# Nanobody variants against a PadR family regulator

The surface this nanobody covers is mostly helical, a stretch of leucine, isoleucine and tyrosine side chains mixed with charged and polar groups and adjoined by loops. It belongs to a PadR family transcriptional regulator from Bacillota.

The target sequence, possibly a single domain of the protein: MPKKSIYFKFDMLILSLLKQRDCCGYEITNSIKELSDGVIDIKEGSLYPSLYKMVDKGYISSKDEYVNRKLRVYYHIEDAGKEYLEQLIKEYLL

The starting nanobody: DVQLVESGGGLVQAGGSLRLSCAASGFTFSYYIMYWGRQAPGKGREWVSGIDPFGEIAAYASSVKGRFTISRDNAKNTLYLQMNNLKPEDTALYYCARVNIDGGGLGPIVYWGQGTQVTVSS

Every structure here is predicted, and every verdict on binding is computed from those structures rather than measured. Each round mutates the current lead, the best design so far, and is judged against it. Mutations are always in the binder, whose recognition loops are CDR1, CDR2 and CDR3. Numbering runs sequentially along each chain and follows no antibody scheme.

1. R98->G with G107->L, both in CDR3, greatly weakens predicted binding. Binder R98 forms a salt bridge with target D37, while G107 only grazes target K4 and K9. The mutant cannot be placed reliably on the target. Losing the charge pair is a plausible cause, but the bulk added at 107 could also contribute. The starting design remains the lead.

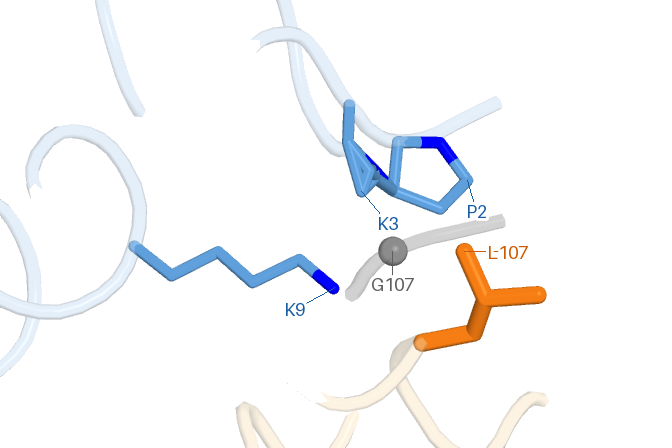
G107->L near target P2, K3 and K9, with the old binder overlaid on the new pose, the old side chain gray, the new one orange and target residues blue. The close-ups each come from a single predicted structure, whose polar contacts are dashed; only those that persist from model to model count as bonds in the text.

2. The binding outlook for D52->L in CDR2 is likely negative. The aspartate rests against target I89, so a hydrophobic replacement might seem a natural match, yet the model finds no dependable pose for it. Leucine may be too bulky, or the aspartate may help shape its own loop.

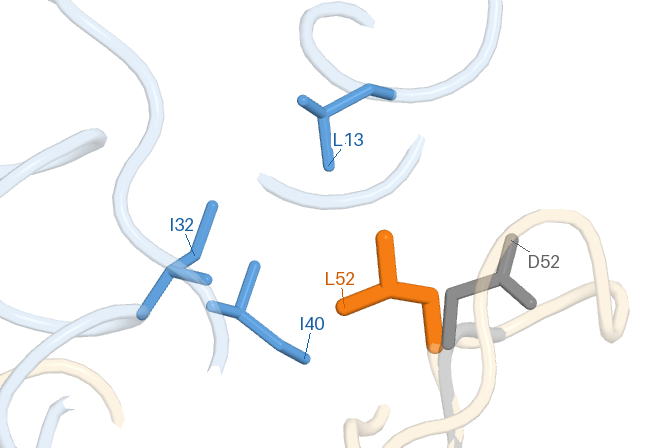
D52->L with target L13, I32 and I40, the old binder overlaid on the new pose.

3. If Y31->T were made in CDR1, binding would probably be severely compromised. The tyrosine lies against target L17, Q20 and L35 and hydrogen bonds to target R21. Threonine keeps a hydroxyl but presumably lacks the reach and flat surface to span these residues, and its complex has no trustworthy pose.

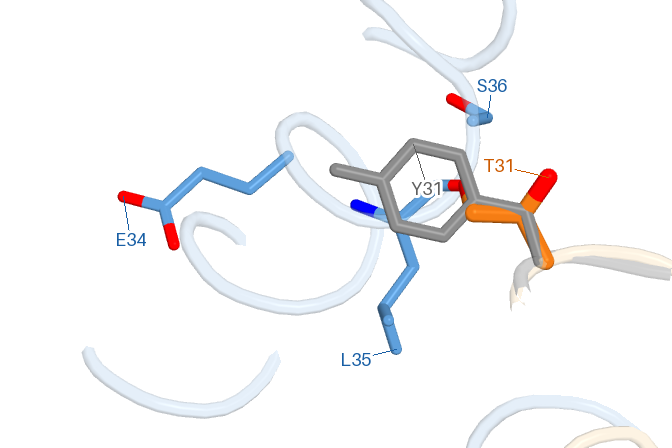
Y31->T with target E34, L35 and S36, the old binder overlaid on the new pose.

4. Upon E56->D in CDR2, the complex is predicted to form less readily. The glutamate makes a salt bridge with target K19, and with aspartate the binder's placement becomes uncertain. The charge is unchanged and the side chain is one methylene shorter, which suggests that reach matters here.

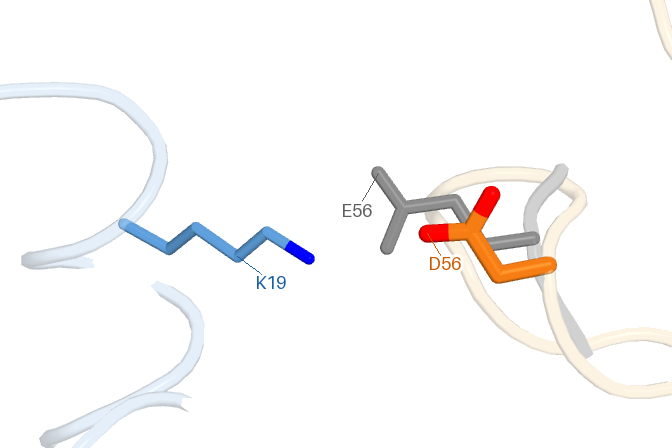
E56->D beside target K19.

5. F54->W in CDR2 improves predicted binding. Phenylalanine sits against target S16, K19 and Q20, and tryptophan keeps those contacts while extending to target L85. The larger ring probably covers this patch more fully, outweighing a lost contact between binder Y35 and target M1. This variant becomes the current lead.

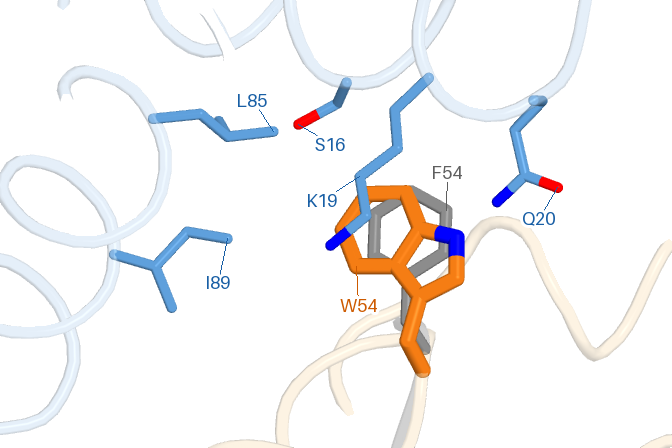
F54->W among target S16, K19, Q20, L85 and I89.

6. For Y31->H, the predicted binding outlook is strongly negative. In the current lead, the tyrosine meets target Q20 and L35 and hydrogen bonds to target R21. Histidine yields no convincing pose, so a smaller, more polar aromatic ring is apparently an inadequate substitute.

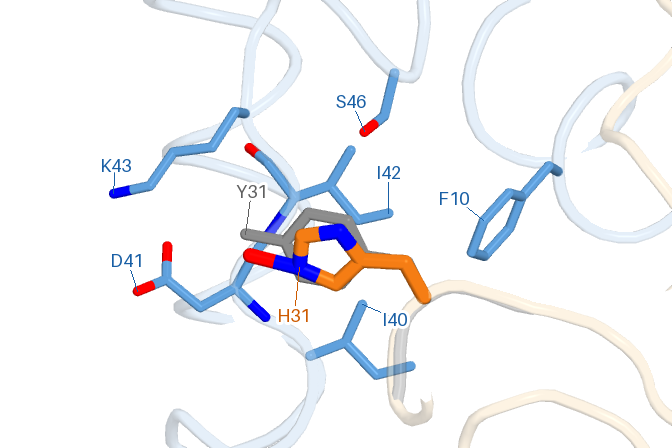
Y31->H with target F10, I40, D41 and I42, the old binder overlaid on the new pose.

7. If I51->V were made in CDR2, binding would probably be about the same. Either side chain merely brushes target L93, so trimming a carbon changes little at the interface. The lead keeps I51.

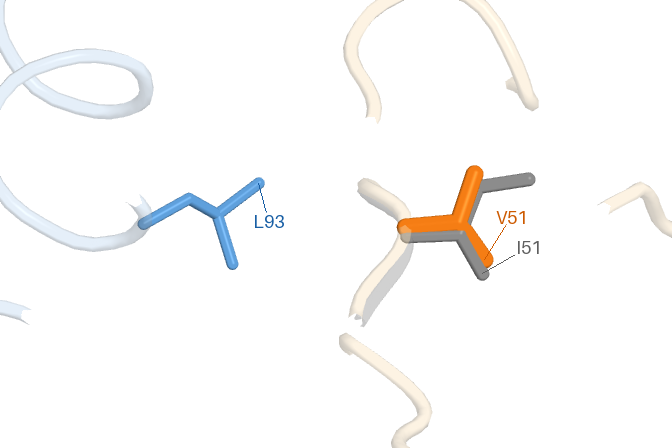
I51->V near target L93.

8. Upon S30->H in CDR1 and D102->L in CDR3, the complex is expected to form more readily. Histidine keeps the backbone hydrogen bond to target Q20 and adds a side-chain bond to it. Where aspartate hardly reaches target F8 and I40, leucine settles against target V39 and I40, a sensible match of nonpolar surfaces. Binder I57 loses contact with target L93. This round cannot divide the credit, and both mutations enter the lead.

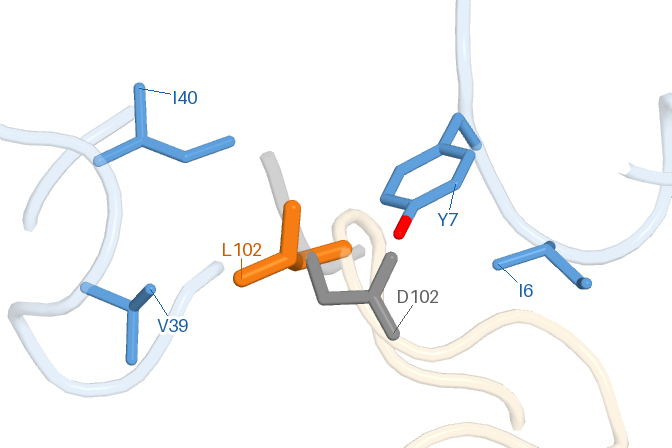
D102->L among target I6, Y7, V39 and I40.

9. G103->L in CDR3 has essentially no effect on predicted binding. Glycine skims target S5 and I6, whereas leucine leans on target I40. Meanwhile binder L102 lets go of target V39 and I40, so one leucine seems simply to displace its neighbor. The lead keeps G103.

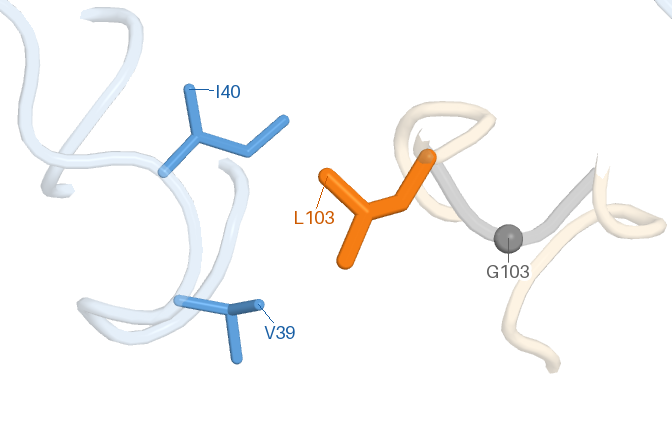
G103->L with target V39 and I40, the old binder overlaid on the new pose.

10. For Y31->Q with I33->G, both in CDR1, the computed binding outlook is sharply negative. The pair removes the ring that meets target Q20, R21 and L35 and the branched side chain that meets target Y92. No reliable pose remains. Earlier rounds suggest that losing Y31 could suffice, leaving the importance of I33 unresolved.

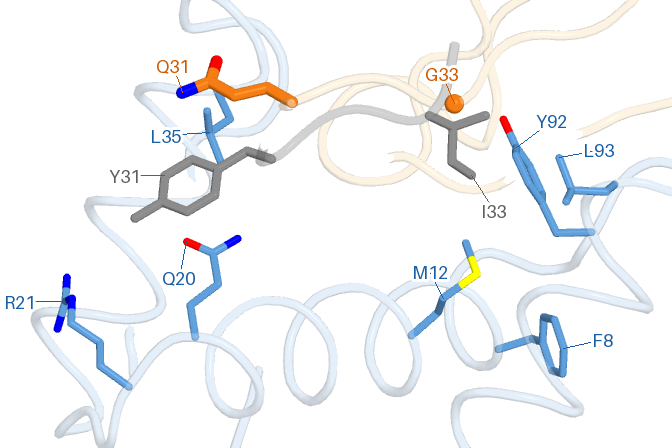
Y31->Q and I33->G with target Q20, R21, L35, Y92 and L93.

11. If G104->P were made in CDR3, binding would probably be improved. Glycine makes only glancing contact with target S5 and I6, while proline rests on target V39. Binder L102 trades target V39 for target I6, and binder I101 gains a backbone hydrogen bond to target K9 and contact with target Y92. Proline restricts the backbone, so it may hold the loop in a shape that helps its neighbors fit. P104 joins the lead.

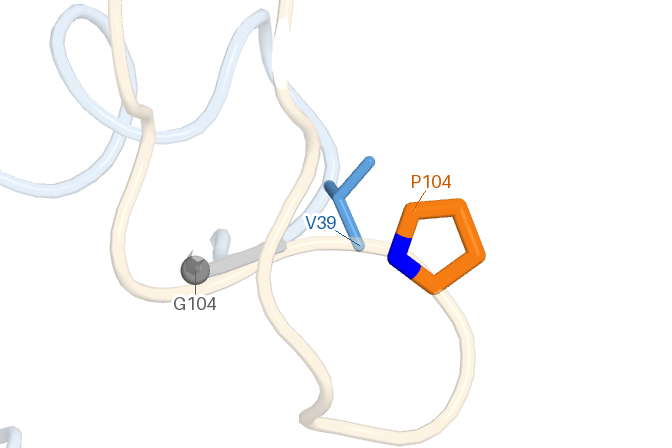
G104->P beside target V39, the old binder overlaid on the new pose.

12. Upon P53->A in CDR2 and G103->D in CDR3, the modelled complex forms far less readily. Position 53 stays at the fringe of target Q20, and position 103 goes from grazing target V39 to having no consistent partner. The losses appear nearby: binder I101 parts from target K9, and binder L102 from target I6. Replacing either a proline or a glycine can reshape a loop, so either mutation could be responsible.

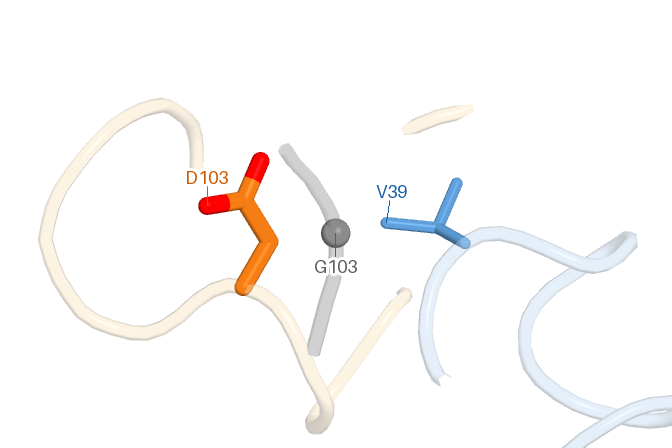
G103->D near target V39.

13. D52->E greatly weakens predicted binding. Glutamate preserves the charge of the aspartate that sits on target I89, yet the binder no longer finds a well-defined position. Together with the leucine in round 2, this suggests a site with room for only a short side chain.

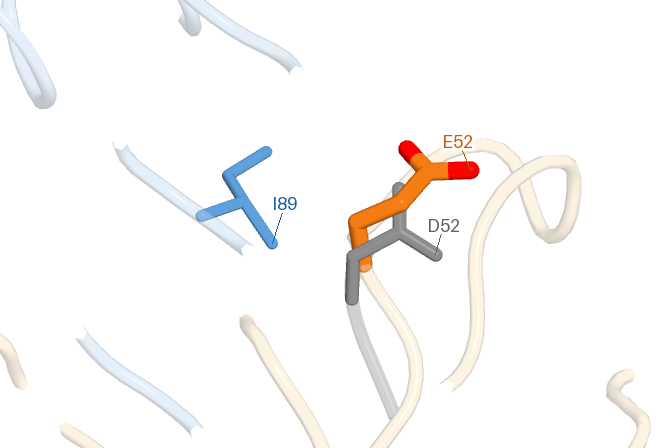
D52->E beside target I89.

14. The binding outlook for G103->W is likely negative. Tryptophan covers target V39 and I40, where glycine scarcely meets V39, and binder P104 picks up target K9. However, binder I101 loses its hydrogen bond and packing with target K9, and binder L102 leaves target I6. As in round 9, bulk at 103 seems to gain contact at its neighbors' expense, and the lead keeps glycine.

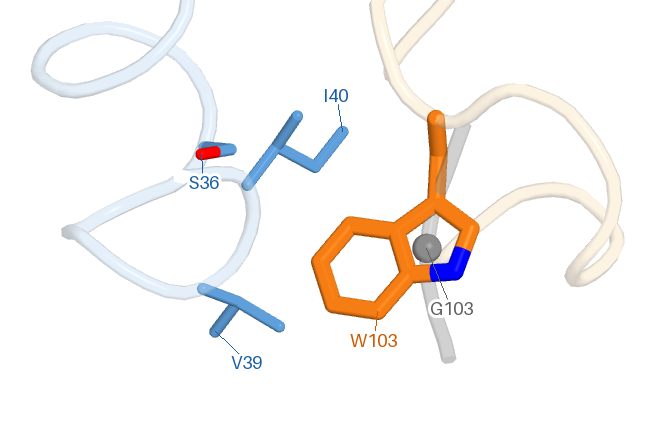
G103->W with target S36, V39 and I40, the old binder overlaid on the new pose.

15. If H30->S and W54->F were made, restoring the starting residues, binding would probably be largely untouched. Serine keeps the backbone hydrogen bond to target Q20 and adds a side-chain bond that histidine lacks in this lead. Phenylalanine retains target S16, K19 and Q20 but gives up L85, and binder L102 loses target I6. The changes may offset each other, or tryptophan may matter less in this background than in round 5. The lead retains H30 and W54.

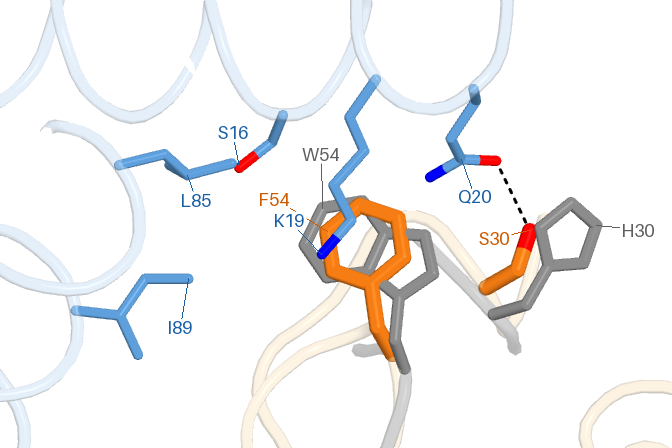
W54->F and H30->S among target S16, K19, Q20, L85 and I89.

16. Upon G50->E in CDR2, the complex is predicted to form much less readily. Glycine has little contact with target L93, whereas glutamate presses against it. Binder I101 also loses its hold on target K9 and M12. A carboxylate is a poor partner for leucine, and its added volume may shift the binder enough to disturb CDR3.

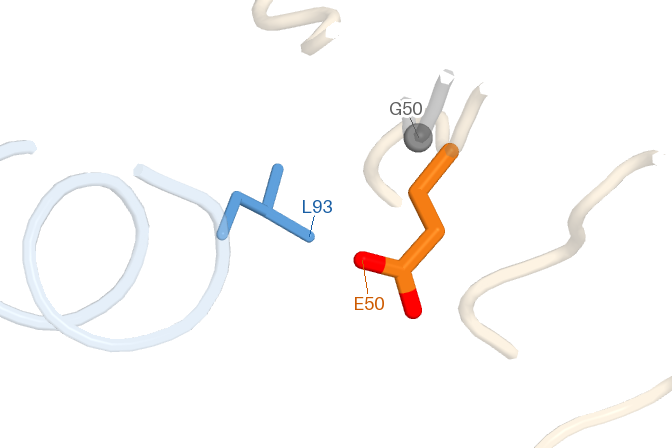
G50->E beside target L93.

17. I101->L with P108->D, both in CDR3, weakens predicted binding. Leucine keeps target M12 and Y92 but loses target K9 and L13. Aspartate forms a salt bridge with target K9 and both hydrogen bonds to and lies against target Y92, residues that proline only brushes. Binder Y32 also gains a hydrogen bond to the backbone of target L35. Against this, binder L102 and L106 leave target I6, and binder P104 leaves target V39. The new polar bonds apparently cannot repay the lost packing, though neither mutation is tested alone.

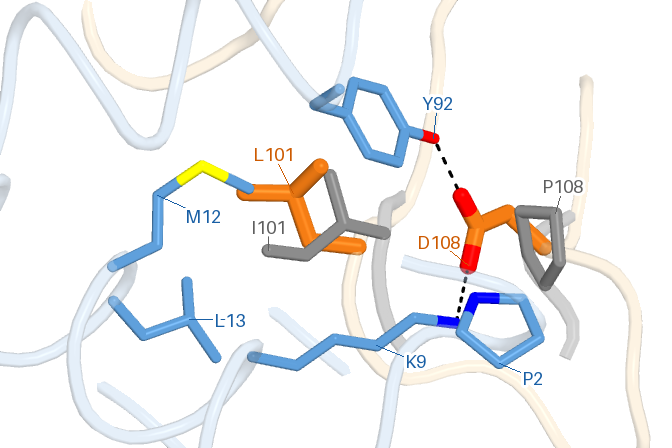
I101->L and P108->D among target K9, M12, L13 and Y92.

18. For L106->I with Y111->F, both in CDR3, the binding outlook is likely negative. Leucine contacts target I6 and makes a backbone hydrogen bond to target K9, while tyrosine hydrogen bonds to target D37. Neither replacement keeps a stable contact. Binder I101 also loses target K9, and binder L102 exchanges target I6 for S36. Branching nearer the backbone at 106, the missing hydroxyl at 111, or both may explain the decline.

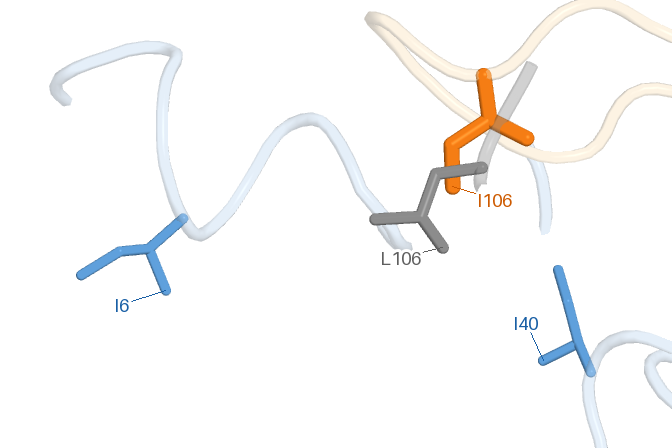
L106->I with target I6 and I40.

19. If Y31->I and D52->L were made, binding would probably be badly compromised. The lead uses these positions to meet target Q20 and L35 and target I89, respectively, and the mutant has no credible pose. This fits the earlier substitutions at both sites and suggests that hydrophobicity cannot stand in for shape, although the individual effects are not separated here.

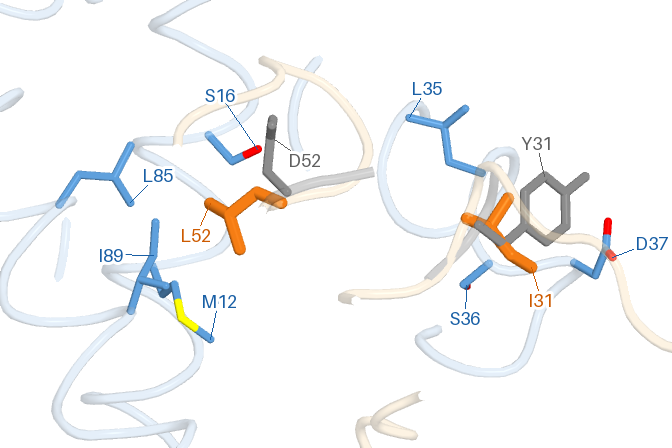
Y31->I and D52->L with target M12, S16, L35, L85 and I89, the old binder overlaid on the new pose.

The best design overall is the lead from round 11, carrying S30->H, F54->W, D102->L and G104->P. Its predicted binding is far better than that of the starting design, and its interface is modelled with confidence.

Its sequence: DVQLVESGGGLVQAGGSLRLSCAASGFTFHYYIMYWGRQAPGKGREWVSGIDPWGEIAAYASSVKGRFTISRDNAKNTLYLQMNNLKPEDTALYYCARVNILGPGLGPIVYWGQGTQVTVSS

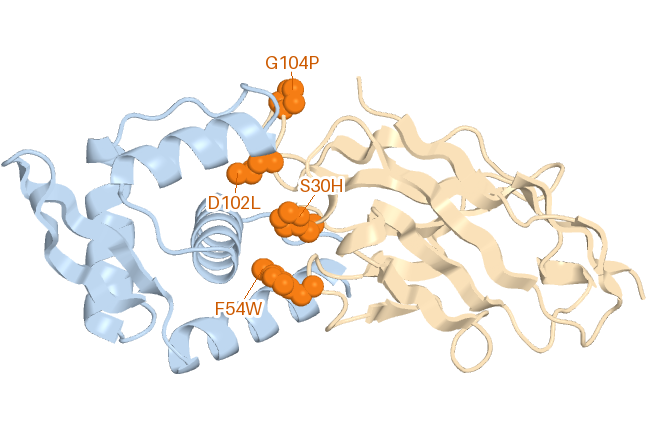
The whole final complex, with the target pale blue, the binder pale orange and side chains that differ from the start shown as orange spheres.

In the binder's CDR1 and CDR2, the predictions favor tyrosine at 31 against target Q20 and L35, a short aspartate at 52 against target I89, and a glutamate at 56 long enough to reach target K19. An aromatic ring at 54 covers target S16, K19 and Q20, with tryptophan ahead when tested alone. Position 30 bonds to target Q20 through the backbone as either serine or histidine.

In CDR3, they favor proline at 104 on target V39, with nonpolar I101, L102 and L106 spread over the patch around target I6, K9, L13 and I40. Binder R98, N100 and Y111 supply charged and polar partners for target D37. Apart from the proline, support for these residues comes from modelled contacts or paired mutations, so it is less direct. The predictions argue against replacing Y31, enlarging D52, shortening E56, or putting glutamate at 50 or tryptophan at 103. More generally, they disfavor new contacts that come at the cost of CDR3's fit around target I6 and K9.